# Varying a minibinder against a putative pre-16S rRNA nuclease

The target is a bacterial protein annotated as a putative pre-16S rRNA nuclease. Its site combines an aromatic loop, a short strand and neighbouring helices, faced by a 73-residue, two-helix minibinder. All structures and binding effects here are inferred by computation, not measured.

Target sequence: MRIIGLDVGERTIGLAVSDPFGWTAQGIETIRRKGDLAEDLDHLKRVISQYGVEKVVVGLPRNMNGTLGPSAQRAQEIAGIIGKETGLPVEMWDERLSTTAAERTLLEGNVRRAKRKQVIDQMAAVIILQGYLDFCGKNKSP

Starting binder sequence: QSIPEITAIFIQFVKNHINQIINFAKLLIDVVLDPDKSEKDKRDIKLLKIVISEMIARIPKMFRRFRKKIRNQ

In silico complex, binder last:
């Protein structure tokens, strides 16, 4: 099953996909948001089709105190629209459920705001999707 | 799926994973060598080091999952 992971920002959406077996996340690209959600969604739909994606995971950014701020509301809104438009299952991934050092560092620093290269933007999506895949693997013993 | 098909998919995976490590390492080197590093750059260095280290450490797990997949065929 191919799963796509999304890191929704104000100006970008970072994309990562899993392998067909759902083991490892790999960054693929970053959508530069054009101010028109319909155009951004059309771009995402093309990527979903290209990779044969069957599930969407969206990172749920929380404030340091555990509350949901504007970034979380934006992610939830986009996740809802994606679910309606694609008919795919969409799951929010709460980064606080992860035990990985990378996800903890991402939460502590808010590091992704100022200067971004396409690779750095993809890295956040990889961290999100890999945390989800690891959580699912731990809870689904063979 | 046949064992040769699963194996080909896995090899492509490992290649892609290693290429991603290399890309993050190239970026890390570029940031480290910048004489005008900002505080944000210093944080990016910390995150890149952690991510690269974790991606490298994941390689044995990828092979264990592959062996399990083949065994269950």
């Amino acid at each position: 099953m191919r799963i796509i992971g999304l890191d929704v920002g104000e100006r970008t959406i970072g994309l990562a996909v899993s392998d067909p077996f759902g083991w490892t996340a790999q960054g693929i690209e970053t959508i530069r948001r054009k101010g028109d959600l319909a155009e951004d969604l059309d771009h995402l739909k093309r990527v979903i089709s290209q990779y044969g994606v069957e599930k969407v995971v969206v990172g749920l950014p929380r404030n340091m105190n555990g509350t949901l701020g504007p970034s979380a509301q934006r992610a939830q809104e986009i996740a809802g629209i994606i679910g309606k438009e694609t008919g795919l299952p969409v799951e929010m991934w709460d980064e606080r459920l992860s035990t990985t050092a990378a996800e903890r560092t991402l939460l502590e620093g808010n590091v992704r705001r100022a200067k971004r290269k396409q690779v750095i933007d993809q890295m956040a999506a990889v961290i999100i999707l890999q945390g989800y895949l690891d959580f699912c693997g731990k809870n689904k013993s063979p | 799926q046949s064992i040769p098909e699963i194996t080909a998919i896995f090899i492509q995976f490992v290649k892609n994973h290693i290429n991603q490590i290399i890309n993050f390492a190239k970026l890390l080197i570029d940031v480290v060598l910048d004489p005008d590093k900002s505080e944000k750059d210093k944080r990016d260095i910390k995150l890149l080091k952690i991510v690269i280290s974790e991606m490298i450490a994941r390689i044995p797990k990828m092979f264990r999952r592959f062996r399990k997949k083949i065994r269950n065929q």

Each trial makes one change to the incumbent, the best binder so far, and is compared with it.

## Trial 1: p.Arg65His

Is p.Arg65His expected to increase the binder's affinity for the target?

Prediction: No; about the same affinity is expected. In the binder's second helix, Arg65 rests against target Trp23 and hydrogen-bonds to its backbone. Histidine keeps the contact without the bond, suggesting that the bond adds little. The starting design remains the incumbent.

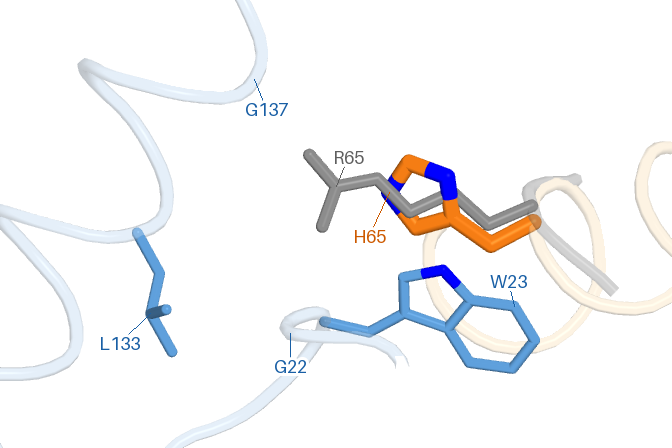
The p.Arg65His change near target Trp23, with the old side chain gray, the new one orange and target residues blue. Only one of the repeated predictions is pictured each time, with dashes for its possible hydrogen bonds; the text counts only contacts that most of the models share.

## Trial 2: p.Phe13Ile

Is p.Phe13Ile affinity-enhancing, affinity-reducing or affinity-neutral?

Prediction: Affinity-enhancing, by a large margin. In the binder's first helix, Phe13 touches target Asp19 and Trp23 and makes a backbone hydrogen bond to target Gln26. Isoleucine keeps only the Asp19 contact and adds target Phe21. Binder Gln20 replaces binder Asn16 in bonding to target Gln26 and reaches target Val126, while binder Lys40 meets target Arg112.

A smaller, branched hydrophobic side chain may fit this loop better than an aromatic ring, letting the helix settle differently. The change is carried forward.

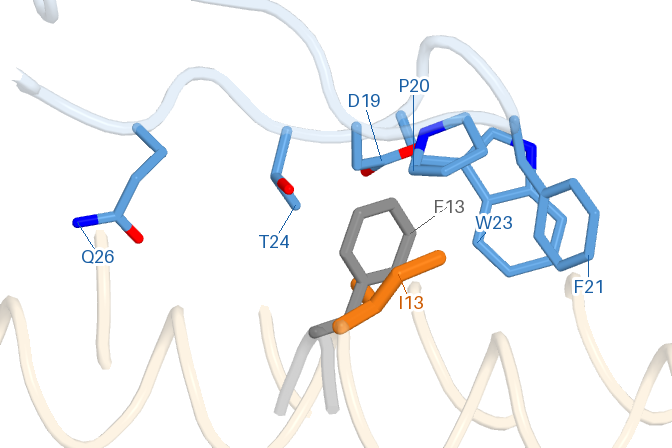
The p.Phe13Ile change beside target Asp19, Phe21, Trp23 and Gln26.

## Trial 3: p.Glu54Lys

Does p.Glu54Lys favour binding or disfavour it?

Prediction: Neither, it seems. Glu54, in the binder's second helix, hydrogen-bonds to the backbone of target Ala101 and Ala102. Lysine instead forms a salt bridge with target Glu103, and nearby contacts shift. One polar attachment plausibly compensates for the other. The incumbent stays.

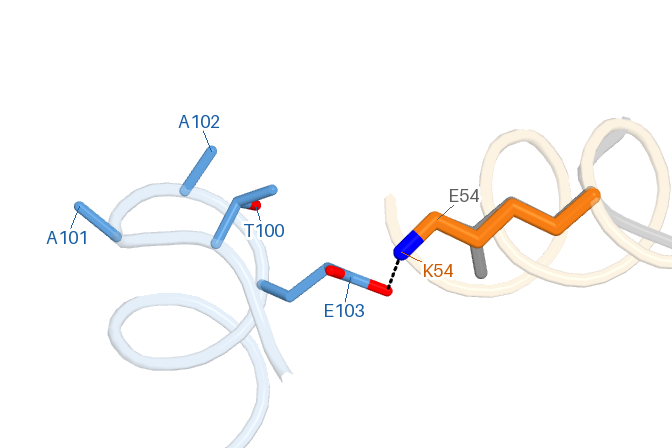
The p.Glu54Lys change with target Ala101, Ala102 and Glu103.

## Trial 4: p.Glu54Ala

What would you expect if p.Glu54Ala were applied to the binder?

Prediction: Expect weaker binding, likely. Alanine loses the hydrogen bonds to target Ala101 and Ala102 and finds no lasting partner, while binder Ile50 loses touch with target Thr105. Unlike lysine, it offers nothing in exchange, so this position seems to need reach and a polar tip. Glutamate is retained.

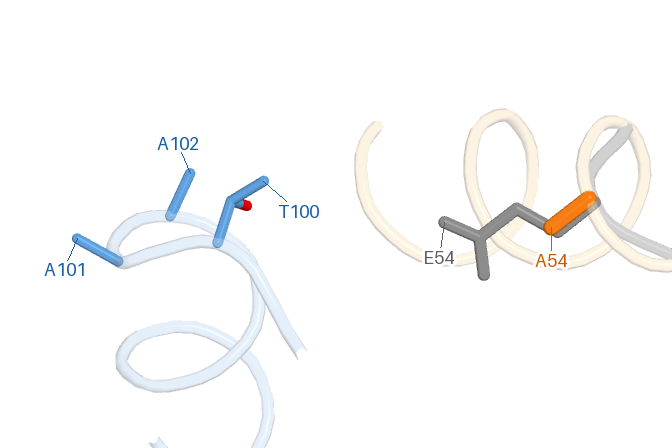
The p.Glu54Ala change with target Thr100, Ala101 and Ala102.

## Trial 5: p.Asp44Leu

Is p.Asp44Leu likely to strengthen binding?

Prediction: Yes, likely. Asp44, in the binder's second helix, holds a charge against hydrophobic target Ile120. Leucine touches both that residue and target Leu107, probably a better match for this greasy patch.

Elsewhere, binder Lys40 gains a hydrogen bond to the backbone of target Glu108, and binder Glu54 bonds to target Thr100. Some contacts lapse, including that of binder Leu27 with target Ile120. The change joins p.Phe13Ile in the incumbent.

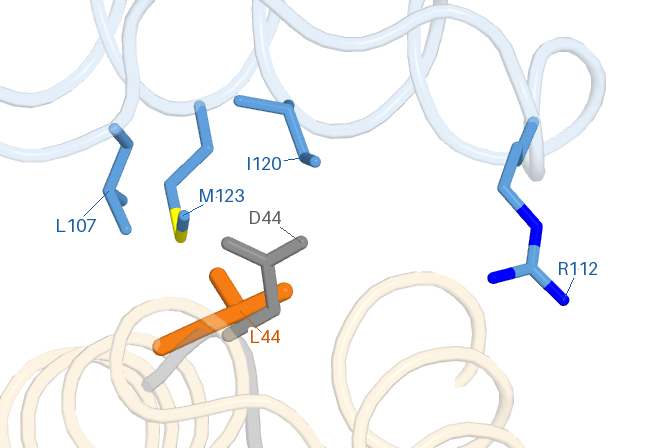
The p.Asp44Leu change beside target Leu107 and Ile120.

## Trial 6: p.Arg65Lys

Is p.Arg65Lys expected to increase affinity?

Prediction: No; no real difference is expected. In this incumbent, binder Arg65 simply leans on target Trp23, and lysine does likewise. Either long, positive side chain seems to suit the aromatic ring. Arginine stays.

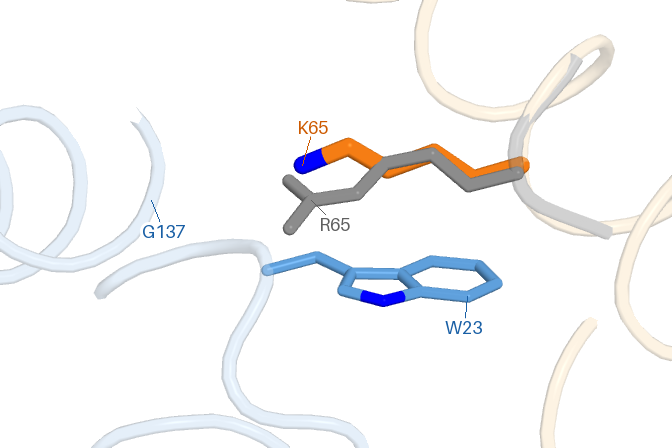
The p.Arg65Lys change near target Trp23 and Gly137.

## Trial 7: p.Leu27Ser

How would you categorise p.Leu27Ser: affinity-enhancing, affinity-reducing or affinity-neutral?

Prediction: Affinity-neutral. Leu27, in the binder's first helix, touches target Arg116 and Val119, whereas the small, polar serine reaches only Val119. Binder Phe24 loses target Val119, but binder Leu44 picks up target Arg116, perhaps offsetting the losses. The incumbent stands.

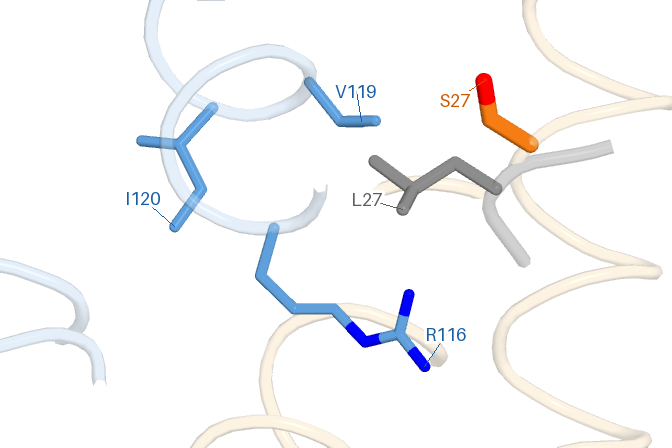
The p.Leu27Ser change facing target Arg116 and Val119.

## Trial 8: p.Glu54Lys

With binder Leu44 now in place, does p.Glu54Lys favour binding or disfavour it?

Prediction: Apparently neither. Glutamate's hydrogen bond to target Thr100 gives way to lysine's bond to target Thr99 and salt bridge with target Glu103. Binder Lys40 gains contact with target Glu108 and Gly109, while binder Leu44 loses target Leu107. Either charge seems able to find partners here. Glutamate stays.

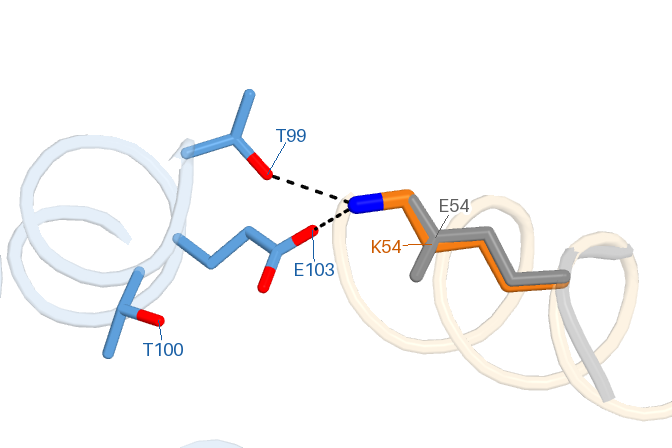
The p.Glu54Lys change with target Thr99, Thr100 and Glu103.

## Trial 9: p.Leu48Met

What would you expect from a binder carrying p.Leu48Met?

Prediction: Expect roughly unchanged binding. At this second-helix position, both hydrophobic side chains lie against target Met123. The binder's first helix gains contacts, but binder Leu47 and Val51 lose that methionine, and binder Asp41 loses its salt bridge with target Arg116. Gains and losses may cancel. Leucine is retained.

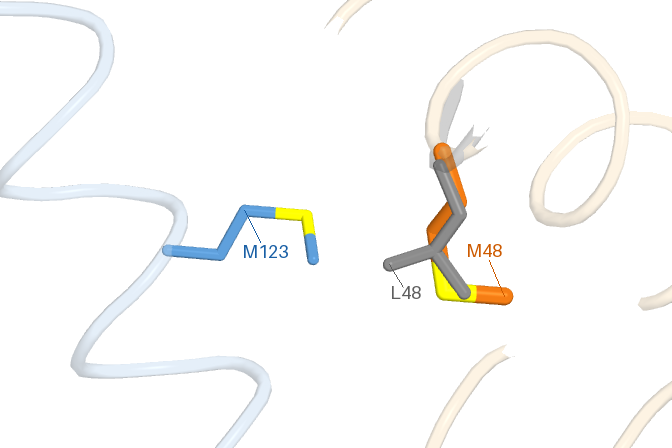
The p.Leu48Met change beside target Met123.

## Trial 10: p.Ile6Leu

Is p.Ile6Leu likely to strengthen binding?

Prediction: No, it is probably neutral. Early in the binder's first helix, either isomer meets target Phe21, so hydrophobic character may matter more than branching. Binder Phe66 also reaches that ring, without evident benefit. The incumbent stays.

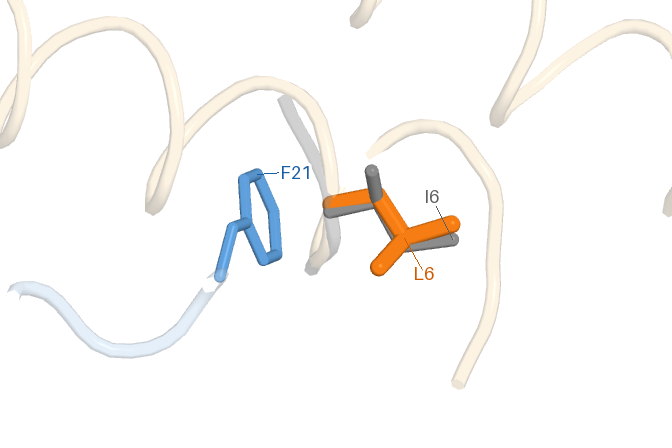
The p.Ile6Leu change beside target Phe21.

## Trial 11: p.Val51Thr

Is p.Val51Thr expected to raise affinity?

Prediction: No; similar affinity is expected. Val51, in the binder's second helix, contacts target Met123 and Ile127. Threonine swaps a methyl for a hydroxyl and keeps only Met123, its similar shape perhaps sufficing. Valine stays.

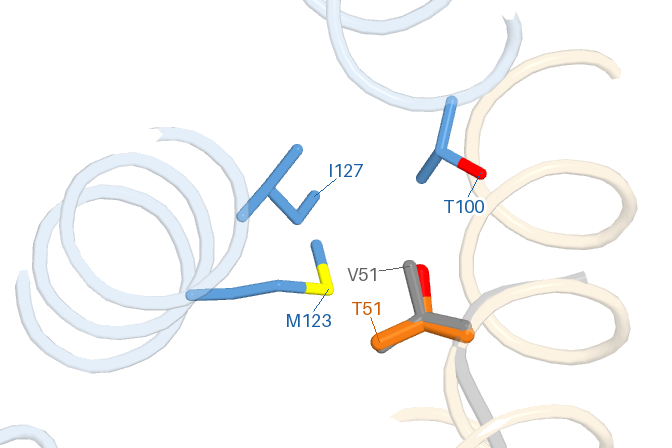
The p.Val51Thr change near target Met123 and Ile127.

## Trial 12: p.Leu27Asp

Is p.Leu27Asp affinity-enhancing, affinity-reducing or affinity-neutral?

Prediction: Affinity-neutral. Aspartate keeps target Val119 but loses target Arg116, forming no salt bridge despite their opposite charges. Among other shifts, binder Leu44 again takes up that arginine, which may compensate. The incumbent stands.

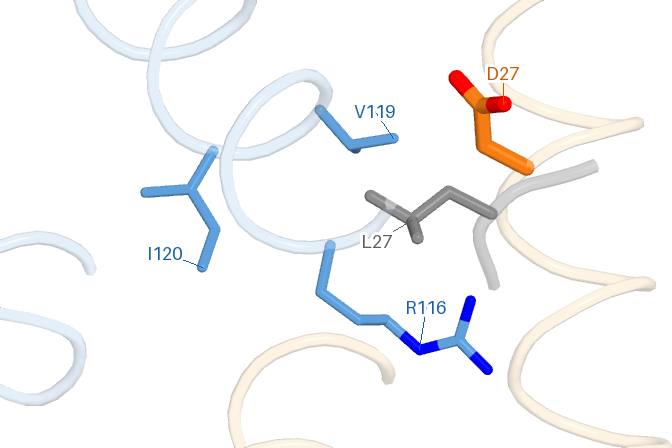
The p.Leu27Asp change facing target Arg116 and Val119.

## Trial 13: p.Arg58Ser

Does p.Arg58Ser favour binding or disfavour it?

Prediction: Neither, it seems. Arg58, in the binder's second helix, touches target Gln130 and forms a salt bridge with target Asp134. Serine makes no persistent contact, and the contacts do not explain why this loss is tolerated. Arginine stays.

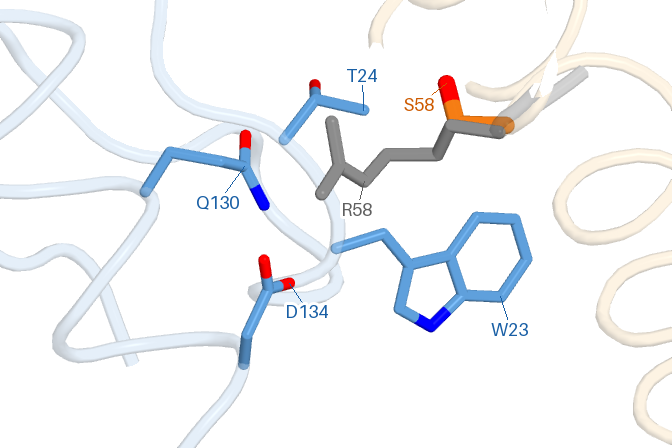
The p.Arg58Ser change near target Gln130 and Asp134.

## Trial 14: p.Val51Ile

What would you expect if p.Val51Ile were tested against the target?

Prediction: Expect much the same binding. The larger isoleucine keeps target Ile127 and loses target Met123, the reverse of threonine. Neither contact appears essential by itself. The incumbent remains.

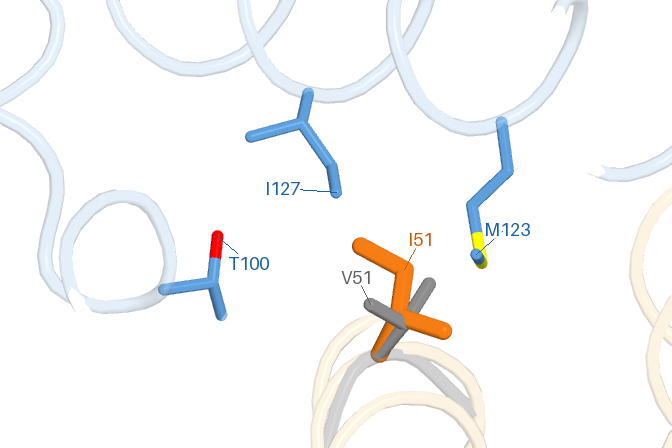
The p.Val51Ile change near target Met123 and Ile127.

## Trial 15: p.Lys69Val

Is p.Lys69Val likely to strengthen binding?

Prediction: No, probably neutral. Near the end of the binder's second helix, Lys69 lies against target Phe21 and Trp23. The shorter valine reaches only Trp23, and binder Ile6 also loses target Phe21. Other binder residues may cover that ring well enough. Lysine stays.

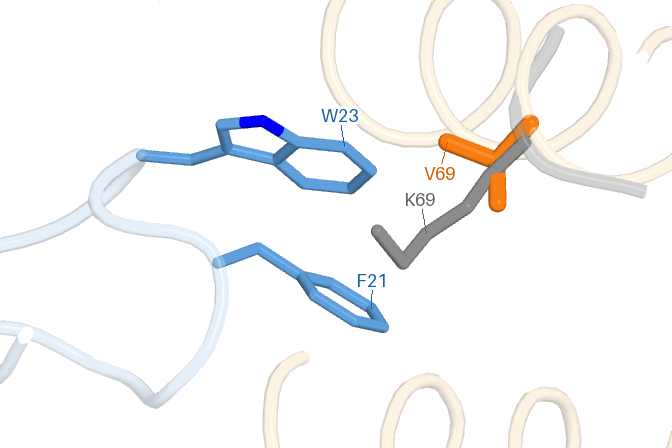
The p.Lys69Val change beside target Phe21 and Trp23.

## Trial 16: p.Leu27Val

Is p.Leu27Val expected to increase affinity?

Prediction: No; affinity is expected to hold steady. Valine retains target Val119 but not Arg116, and binder Gln20 loses target Val126. As with serine and aspartate, leucine's extra reach seems dispensable. The change is not carried forward.

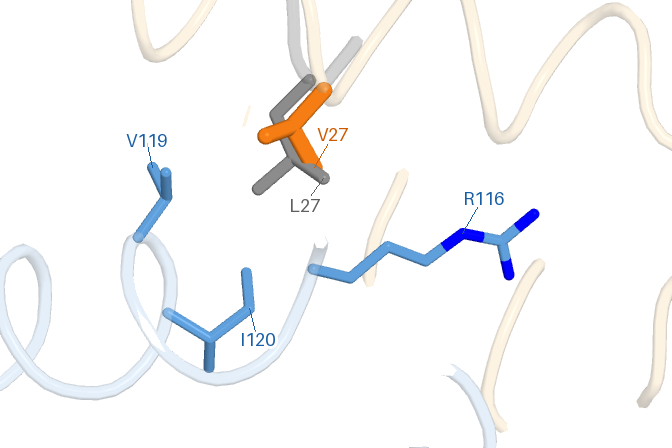
The p.Leu27Val change facing target Arg116 and Val119.

## Which design ranks best?

The last incumbent carries p.Phe13Ile and p.Asp44Leu. It is predicted to bind far better than the starting design, with a confidently modelled interface.

Final binder sequence: QSIPEITAIFIQIVKNHINQIINFAKLLIDVVLDPDKSEKDKRLIKLLKIVISEMIARIPKMFRRFRKKIRNQ

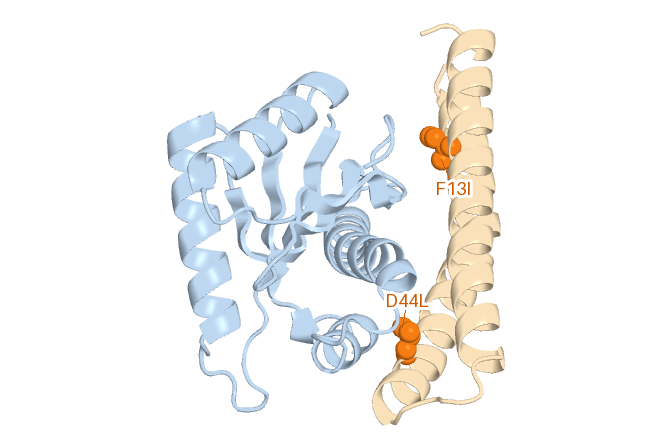
The whole final complex, with the target pale blue, the binder pale orange and the side chains from p.Phe13Ile and p.Asp44Leu as orange spheres.

## What does this target want from a binder?

The predictions favour hydrophobic cover for two patches. At the target loop bearing Phe21 and Trp23, binder Ile13 is strongly preferred to phenylalanine and sits alongside binder Ile6, Ile9, Phe10 and Phe66. At target Leu107, Ile120 and Met123, binder Leu44 is preferred to aspartate, with binder Phe24, Leu47, Leu48 and Val51 extending the cover.

Polar contacts border these patches in the model. Binder Asn16 and Gln20 hydrogen-bond to the target strand, and binder Asp30, Asp34 and Asp41 pair with target Arg116, though no trial changes these residues. Binder position 54 appears to need a long polar side chain of either charge. Binder positions 6, 27, 48, 51, 58, 65 and 69 tolerate the replacements tried, without predicted gain.

The predictions argue against an aromatic ring like phenylalanine's at binder position 13, aspartate's charge at position 44, and trimming position 54 to alanine.